A helix with glycines on its exposed face poses an awkward chemical problem: there are few side chains to grip, so a binder has to fit against the backbone and whatever stands nearby. The site on this DUF2384 domain-containing protein from Marinobacter is such a surface, mostly helical, with two glycines among hydrophobic, acidic and basic neighbors.

The target sequence: MSNEKPEHSDPGAIQGHIALKGFFGICSEWDCSEEEIRLLLGGVSKRTLDDYLKLPHLMLSPEMLERISYILGIYKSLRAMYPNDERASRRMRLSTSEPPFSGLSAIEFMTSGSIQHLKQTRRYFESKKVSA

The starting binder, a 122-residue nanobody: QVQLQESGGGLVQAGGSLRLSCAVSGSTSRLQIFDWYRQAPGKQRELVASLYRNTLEVYADSVKGRFTITRDNAKNTVYLQMNSLKPEDTAVYYCHAENPILELDGLHQGYWGQGTQVTVSS

Folding the sequences together gives this model.
């Protein structure tokens, strides 16, 4: 049991818990491996991932919240573009020649770089949602 | 709308085993997380185990190694295999399922079953 206030966390801890749960749900929908999930969170250790999966009442760093926000934005754009989960998930793994991916899939691009790769991926799909 | 119905609870001696079942019906295609929670008298409801659709499994420290969560997609049924039961495991066990992405948008918190009593005697 955590020594933190388990029943009433500050607003940041509650937001972090909800954000993490949503992020893991998206990753499950995209069939992400544990390694891919850790990389999307900035390269966290297996121990840190295990702790996060327990959804503790903890405060997430601004960078972590920002990463999750980009992933949510990407997901929302995909849901606007595709009628079902399978097609959206396949799109995330499709090799894409256009910048910023330059031959990588969105998942490969996002797991190979910094938080800026998440931001660029969000921008890409946002632009595709509008121009569709 | 999703409906969840637990079964398989009952009285068992310490050291024994039970398997809980949760039949999931209704509009189930978007559900991503399947959970078992428990609540002992006078205590807060606590997470026991979670199964994310694509193989992630989470267990409370108190049950790790003794309990296993599984899902049979063909039957739309979630199971909790409980081995090496202890009197401390006595509680009402609740099945829960959700799409946590919708909860981020404030649309839905998830679906709960009515619970099934597990009593472990010494």
């Amino acid at each position: 049991m955590s020594n933190e206030k388990p029943e009433h966390s500050d607003p940041g801890a509650i937001q972090g818990h909800i954000a993490l749960k949503g992020f893991f749900g998206i990753c499950s929908e995209w069939d992400c491996s544990e390694e891919e999930i850790r990389l999307l969170l900035g390269g966290v250790s297996k121990r840190t991932l295990d702790d996060y999966l327990k959804l503790p009442h903890l405060m997430l760093s601004p960078e972590m919240l920002e990463r999750i926000s980009y992933i949510l934005g990407i997901y929302k754009s995909l849901r606007a573009m595709y009628p079902n989960d399978e097609r959206a998930s396949r799109r995330m793994r499709l090799s894409t020649s256009e910048p910023p991916f330059s031959g990588l899939s969105a998942i490969e691009f996002m797991t190979s770089g910094s938080i800026q790769h998440l931001k660029q991926t969000r921008r890409y799909f946002e632009s595709k949602k509008v121009s569709a | 709308q999703v409906q969840l119905q637990e079964s398989g609870g009952g009285l068992v001696q310490a050291g024994g085993s039970l398997r809980l079942s949760c039949a999931v019906s209704g509009s189930t295609s978007r559900l991503q997380i399947f959970d078992w929670y428990r609540q002992a008298p006078g205590k807060q409801r606590e997470l026991v185990a979670s199964l994310y659709r694509n193989t992630l499994e989470v267990y409370a420290d108190s049950v790790k190694g003794r309990f296993t969560i599984t899902r049979d997609n063909a039957k739309n049924t979630v199971y909790l295999q409980m081995n090496s039961l202890k009197p401390e495991d006595t509680a009402v066990y609740y099945c829960h399922a959700e799409n946590p992405i919708l909860e981020l948008d404030g649309l839905h918190q998830g679906y709960w079953g009515q619970g099934t009593q597990v009593t472990v005697s010494s």

All structures and changes in binding here are predicted, not measured. Residues are numbered sequentially along each chain, not by an antibody scheme. Each design mutates the running best, initially the starting nanobody, and is compared with it.

Claim: the R53D variant and the running best are predicted to bind the target about equally. True or false?

Prediction: false; the variant binds worse. Arg53, in the binder's CDR2 loop, hydrogen-bonds through its backbone to the target's Ser28 and also bonds to the backbone of Glu29. With aspartate, no reliable pose emerges. The target's Glu29, Asp31 and Asp85 make this neighborhood acidic, so another carboxylate is probably repelled.

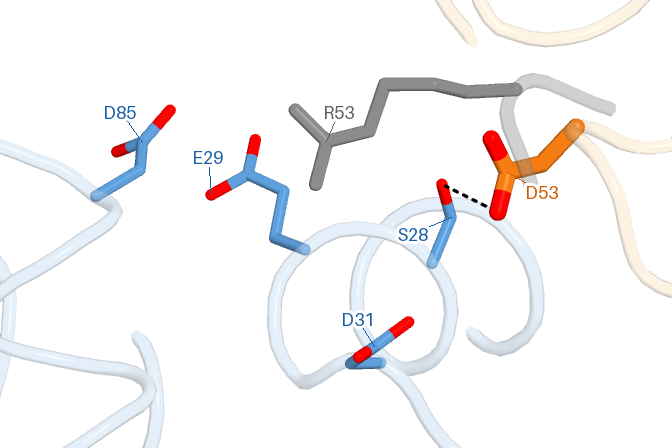
R53D near the target's Ser28, Glu29, Asp31 and Asp85, with the old side chain gray, the new one orange and target residues blue. In every panel, a dashed line is a polar contact in that particular model; the text counts only contacts that most of the models share.

Does S29T/L104A hurt the binder's predicted binding?

Prediction: yes, it hurts, and the binding mode becomes uncertain. Ser29 in CDR1 only grazes the target's Asp85, whereas Leu104 in CDR3 rests against its Ile18, Gly22 and Leu72. Trimming leucine to a methyl group plausibly empties that hydrophobic patch, though the two mutations cannot be separated.

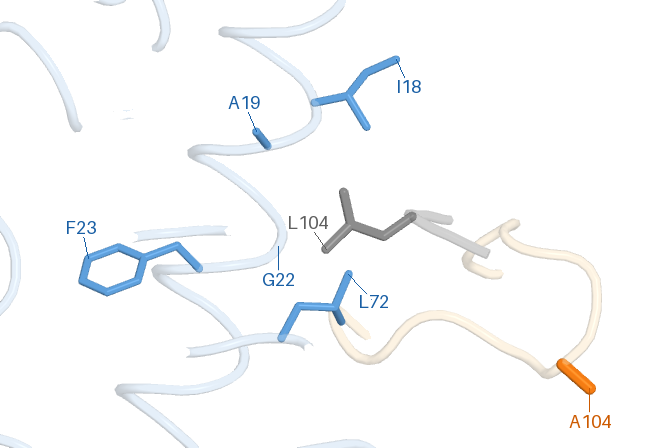
L104A, overlaid on the earlier pose, with the target's Ile18, Gly22 and Leu72.

True or false: Y52K is expected to cost the binder some of its binding.

Prediction: true, binding weakens. Tyr52 in CDR2 lies against the target's Phe24, and the lysine variant finds no dependable placement. A flexible, charged chain is probably a poor substitute for a broad ring here, especially with the target's Lys21 nearby.

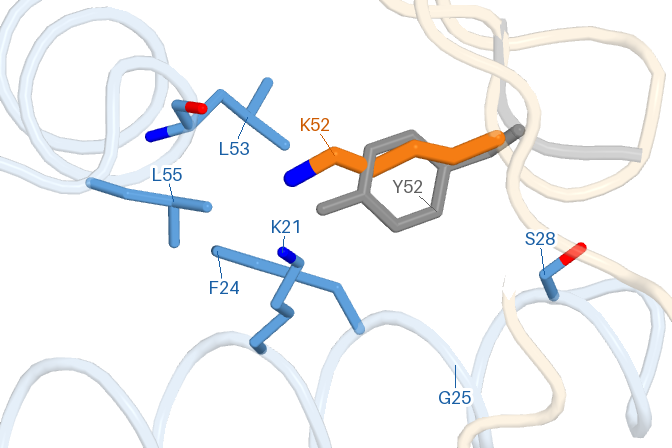
Y52K, overlaid on the earlier pose, with the target's Lys21, Phe24 and Gly25.

True or false: P100F/I101L strengthens the modelled binding.

Prediction: false; binding gets weaker. In CDR3, Pro100 covers the target's Lys21 and Gly22, while Ile101 covers Gly25, Ile26 and Tyr75. The variant has no convincing pose. Both replacements are hydrophobic, so the trouble may be shape: one adds bulk and releases proline's backbone constraint, and the other moves a branch point.

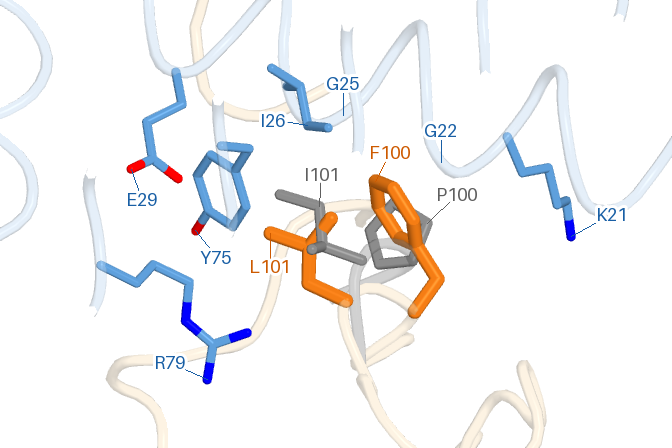
P100F/I101L beside the target's Lys21, Gly22, Gly25, Ile26 and Tyr75.

Would the binder be expected to bind better or worse after N54T/P100F?

Prediction: worse, with no trustworthy pose. Asn54 in CDR2 hydrogen-bonds to the target's Ser28 and Asp31, a network that the shorter threonine may not reproduce. Pro100 is also replaced where it meets the target's Lys21 and Gly22, so either mutation could be responsible.

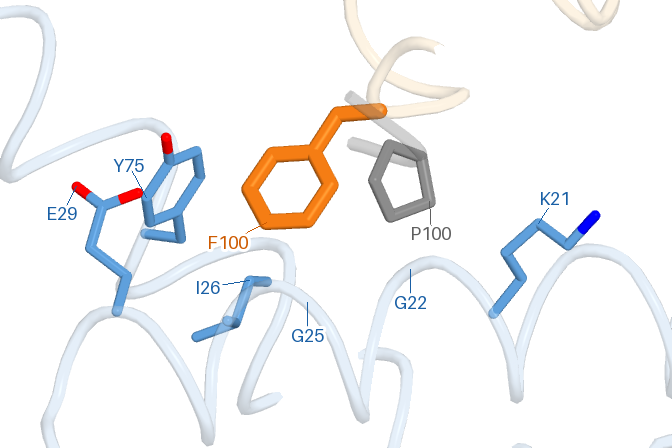
P100F with the target's Lys21, Gly22, Gly25 and Tyr75.

Claim: P100N/L104V leaves predicted binding about the same. True or false?

Prediction: false; the variant binds worse and cannot be placed with confidence. Asparagine puts a polar amide where the binder's Pro100 meets the target helix, and valine shortens the reach of Leu104 toward the target's Ile18 and Leu72. Both could erode CDR3's nonpolar contact.

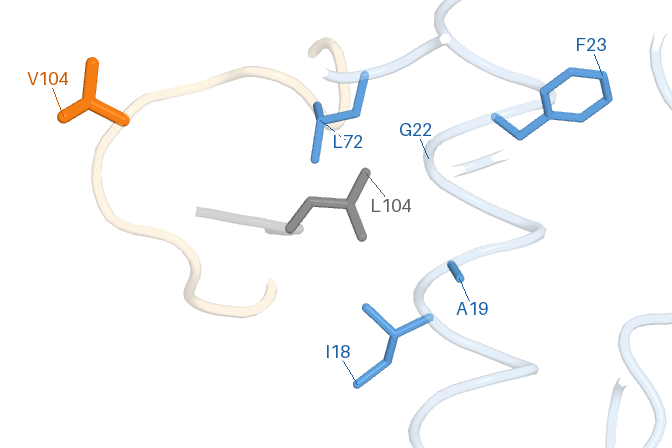
L104V, overlaid on the earlier pose, near the target's Ile18, Gly22 and Leu72.

Does R30S/P100F hurt the modelled binding?

Prediction: yes, binding suffers, and the pose is unresolved. Arg30 in CDR1 hydrogen-bonds to the target's Tyr75 but sits near the like charge of Arg79. Serine removes that charge along with the reach the bond probably needs. Phenylalanine at binder position 100 again arrives with a partner, so its own effect remains unknown.

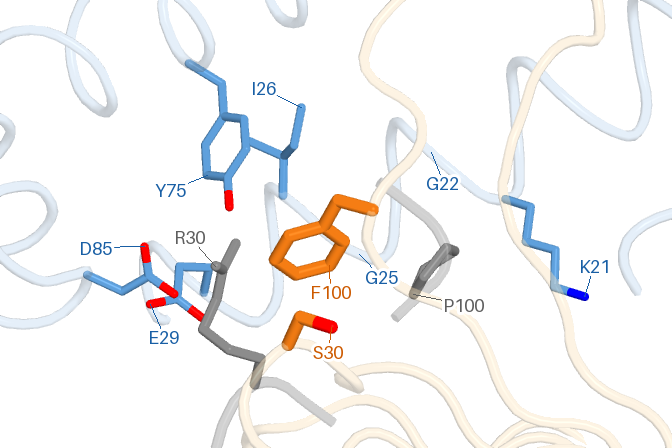
R30S/P100F with the target's Lys21, Gly22, Tyr75 and Asp85.

True or false: Y52E/L104M would cost the binder some predicted binding.

Prediction: true, some binding is lost, and no clear pose remains. Glutamate replaces the binder's ring beside the target's Phe24, while methionine offers a more flexible chain to its Ile18 and Leu72. Either charge at position 52 has now accompanied a loss, which suggests a preference for the ring, although methionine may contribute.

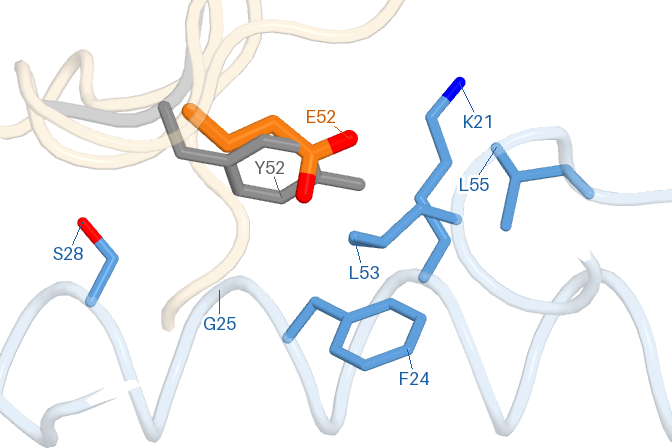
Y52E, overlaid on the earlier pose, beside the target's Lys21, Phe24 and Gly25.

True or false: I101N strengthens predicted binding to the target.

Prediction: false; binding weakens. The binder's Ile101 sits on the target's Gly25, Ile26 and Tyr75, and the asparagine variant has no settled position. Burying an amide on this largely nonpolar patch probably costs hydrogen bonds to water without replacing them.

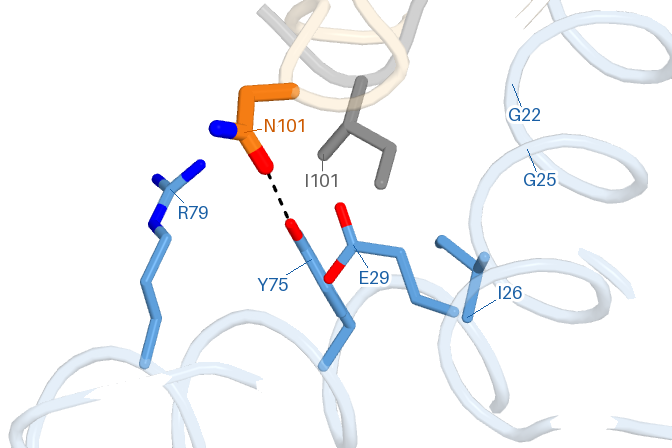
I101N near the target's Gly25, Ile26 and Tyr75.

Would the binder be expected to bind better or worse after I101P?

Prediction: better. The pose shifts, with Pro101 touching the target's Leu72 and the neighboring Pro100 taking over Ile101's old patch of Gly25, Ile26 and Tyr75. The binder's Asp35 gains a salt bridge and Tyr37 a hydrogen bond to the target's Lys21, while Gln32 bonds to the target's Asp85.

In exchange, the binder gives up Asp61's salt bridge to Lys54, Pro100's contact with Lys21 and Leu104's with Ile18. Proline is nonpolar and restricts the backbone, so it may hold CDR3 in a better-fitting shape. I101P is carried forward.

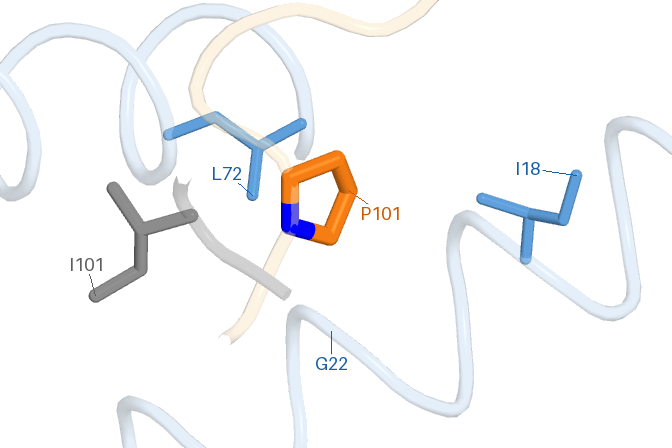
I101P with the target's Ile18, Gly22 and Leu72, the old binder overlaid on the new pose.

Claim: the Q32D/P100F variant and the running best are predicted to bind about equally. True or false?

Prediction: false; the variant binds better. Phe100 keeps proline's contacts with the target's Gly25, Ile26 and Tyr75, trading Gly22 for Glu29. Asp32 in CDR1 loses glutamine's bond to the target's Asp85 and makes no lasting contact. The binder's Arg53 gains a salt bridge to Glu29 but nears the target's Arg79, its Arg45 backbone bonds to His8, and its Tyr52 leaves Phe24.

A flat ring plausibly suits the space over a glycine. Earlier designs with P100F lacked Pro101 and carried different partners, so context may matter, but Q32D could share the credit. Both mutations are kept.

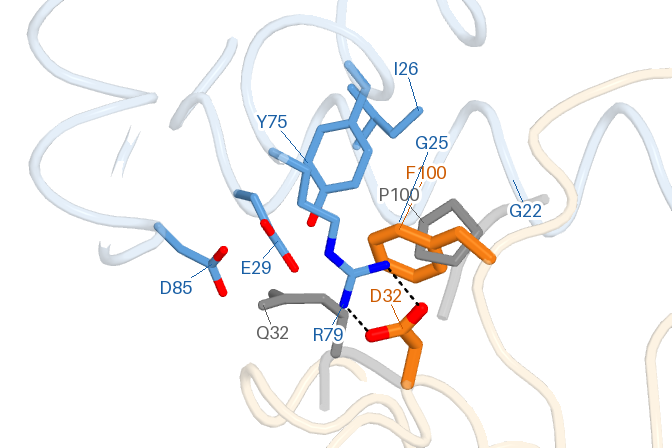
Q32D/P100F with the target's Gly25, Ile26, Glu29, Tyr75 and Asp85.

Does I33Q hurt the binder's predicted binding?

Prediction: yes, severely. Ile33 in CDR1 leans on the target's Lys21, and with glutamine no credible pose is found. Lysine has a hydrocarbon stem beneath its charged tip, which isoleucine probably shields better than a polar side chain can.

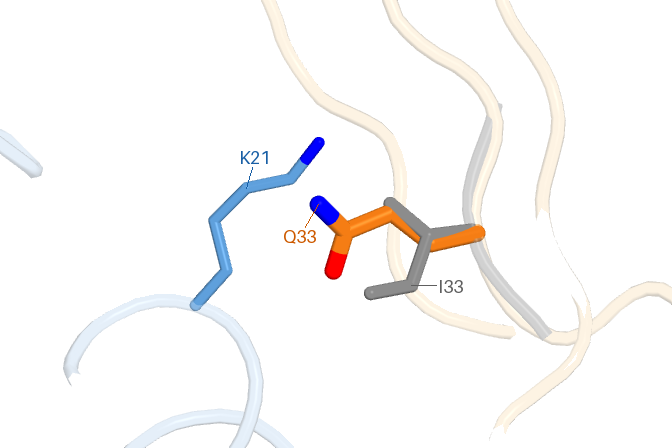
I33Q, overlaid on the earlier pose, beside the target's Lys21.

True or false: I33V/E98Y would cost the binder some of its modelled binding.

Prediction: true, a great deal of it. Val33, one carbon shorter, no longer holds contact with the target's Lys21. In CDR3, Tyr98 touches and hydrogen-bonds to that lysine, but Glu98's salt bridge is gone. The pose shifts: the binder's Leu107 reaches Ile18, while its Arg45, Leu47 and Val58 lose His8, Leu55 and Lys54, respectively. Disturbing both the stem and the charge of the target's Lys21 is a likely explanation.

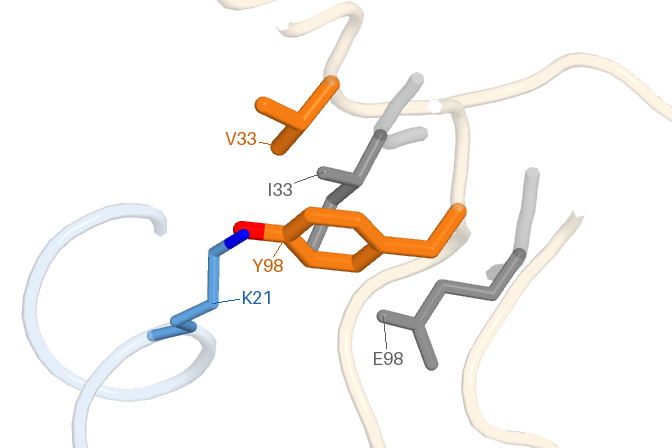
I33V/E98Y around the target's Lys21.

True or false: E98G/L102F strengthens predicted binding.

Prediction: false; binding gets much weaker, with no reliable pose. Glycine removes the binder's salt bridge from position 98 to the target's Lys21 and may loosen CDR3. Phenylalanine adds bulk where Leu102, in the same loop, fits against the target's Tyr75 and Lys76. Both designs lacking Glu98 fare badly, though neither isolates it.

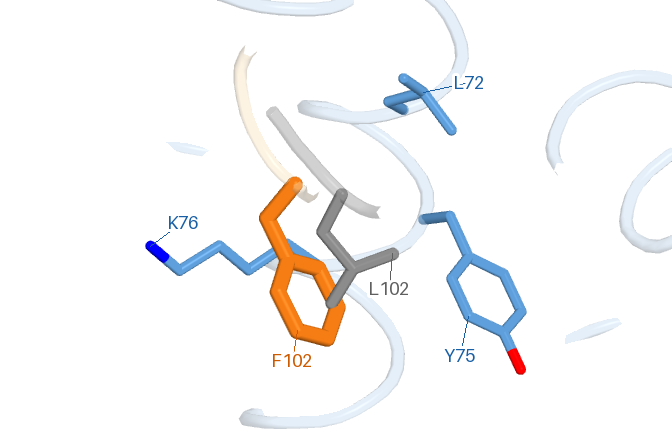
L102F beside the target's Leu72, Tyr75 and Lys76.

Would the binder be expected to bind better or worse after P101T?

Prediction: far worse. In the running best, Pro101 nestles against the target's Ile18 and Gly22, which threonine only brushes. The pose moves, and although the binder's Arg53 and Phe100 add packing on Glu29 and Gly22, its Arg45, Leu47 and Tyr52 lose contacts with His8, Leu55 and the Lys21 backbone. Since isoleucine also does worse than proline, the ring's constraint probably matters beyond hydrophobicity alone.

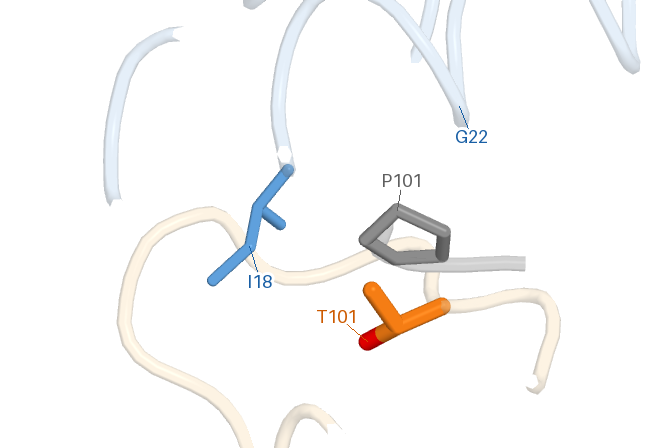
P101T with the target's Ile18 and Gly22.

Claim: the R53Y/N54R variant and the running best are predicted to bind about equally. True or false?

Prediction: false; the variant binds better. The binder's Arg53 forms salt bridges with the target's Glu29 and Asp85, but lies close to its Arg79. Tyr53 instead spreads across Ser28, Glu29 and Asp85 and hydrogen-bonds to Asp85. Arg54 merely skims Ser28, giving up asparagine's bond to it and contact with Glu29.

As the pose shifts, the binder's Arg30 pairs with Glu29, and Tyr52 regains Phe24 and bonds through its backbone to Ser28. The binder's Tyr37, Arg45 and Leu47 lose contacts. A neutral ring may suit this mix of charges, avoiding repulsion from either the acids or Arg79, but neither mutation is tested alone. Both are carried forward.

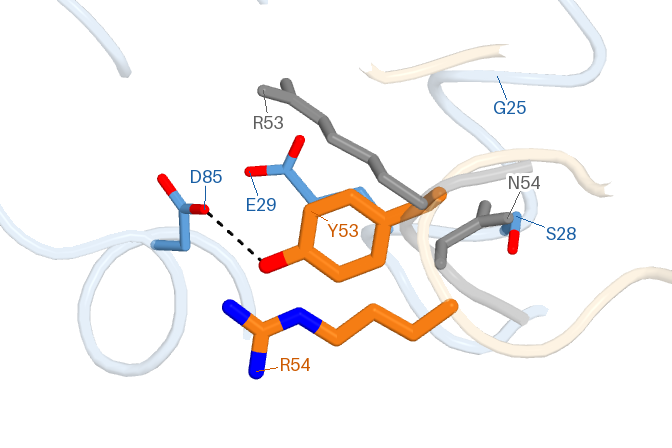
R53Y/N54R with the target's Ser28, Glu29 and Asp85, the old binder overlaid on the new pose.

Does I33Q/L56I hurt the modelled binding?

Prediction: yes, greatly, and the pose becomes uncertain. Glutamine again replaces the binder's isoleucine beside the target's Lys21. Leu56 in CDR2 rests on the target's Phe24 and Ser28, with a backbone hydrogen bond to Ser28, and isoleucine could alter that fit. I33Q alone was already very damaging, so this says little about L56I.

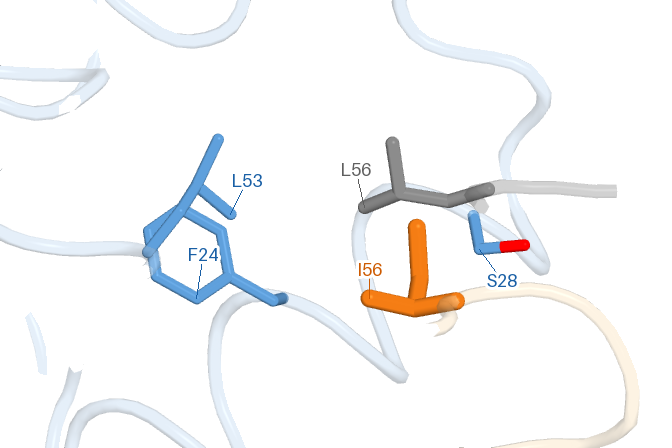
L56I, overlaid near the target's Phe24, Ser28 and Leu53.

The best design overall carries Q32D/R53Y/N54R/P100F/I101P. It is predicted to bind far better than the starting nanobody, with a confidently modelled interface.

Its sequence: QVQLQESGGGLVQAGGSLRLSCAVSGSTSRLDIFDWYRQAPGKQRELVASLYYRTLEVYADSVKGRFTITRDNAKNTVYLQMNSLKPEDTAVYYCHAENFPLELDGLHQGYWGQGTQVTVSS

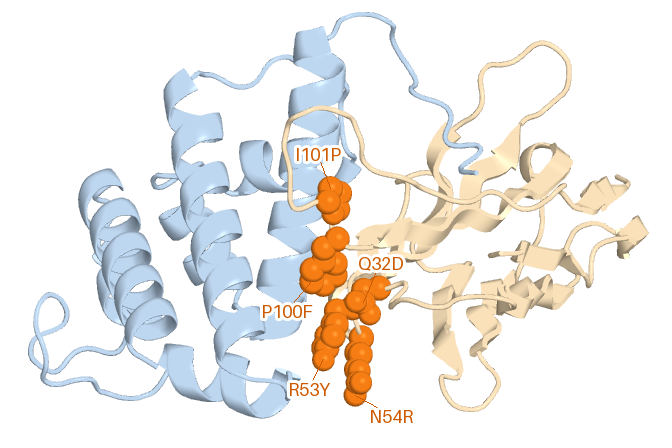
The final complex, with the target pale blue, the binder pale orange and side chains that differ from the start as orange spheres.

What does this target want? The predictions favor a shaped, nonpolar CDR3 over its glycines: proline at binder position 101 against the target's Ile18, Lys21 and Gly22, and, in that setting, phenylalanine at 100 over Gly25, Ile26 and Tyr75. The binder's Leu102 and Leu104 extend this surface toward Lys76 and Leu72. The predictions also favor surrounding the target's Lys21, with the binder's Ile33 supplying hydrophobic contact and its Asp35 and Glu98 supplying negative charge.

In CDR2, the favored arrangement has tyrosine at 52 and leucine at 56 by the target's Phe24, and tyrosine at 53 across Ser28, Glu29 and Asp85. Salt bridges line the rim, from the binder's Arg30 to Glu29 and Asp85, Asp61 to Lys54, and Glu103 to Lys76.

The clearest things to avoid, on these predictions, are polar replacements at binder positions 33 and 101, lysine at 52 and aspartate at 53. Removing Glu98 or shortening Leu104 also looks unfavorable, though that evidence comes only from paired mutations.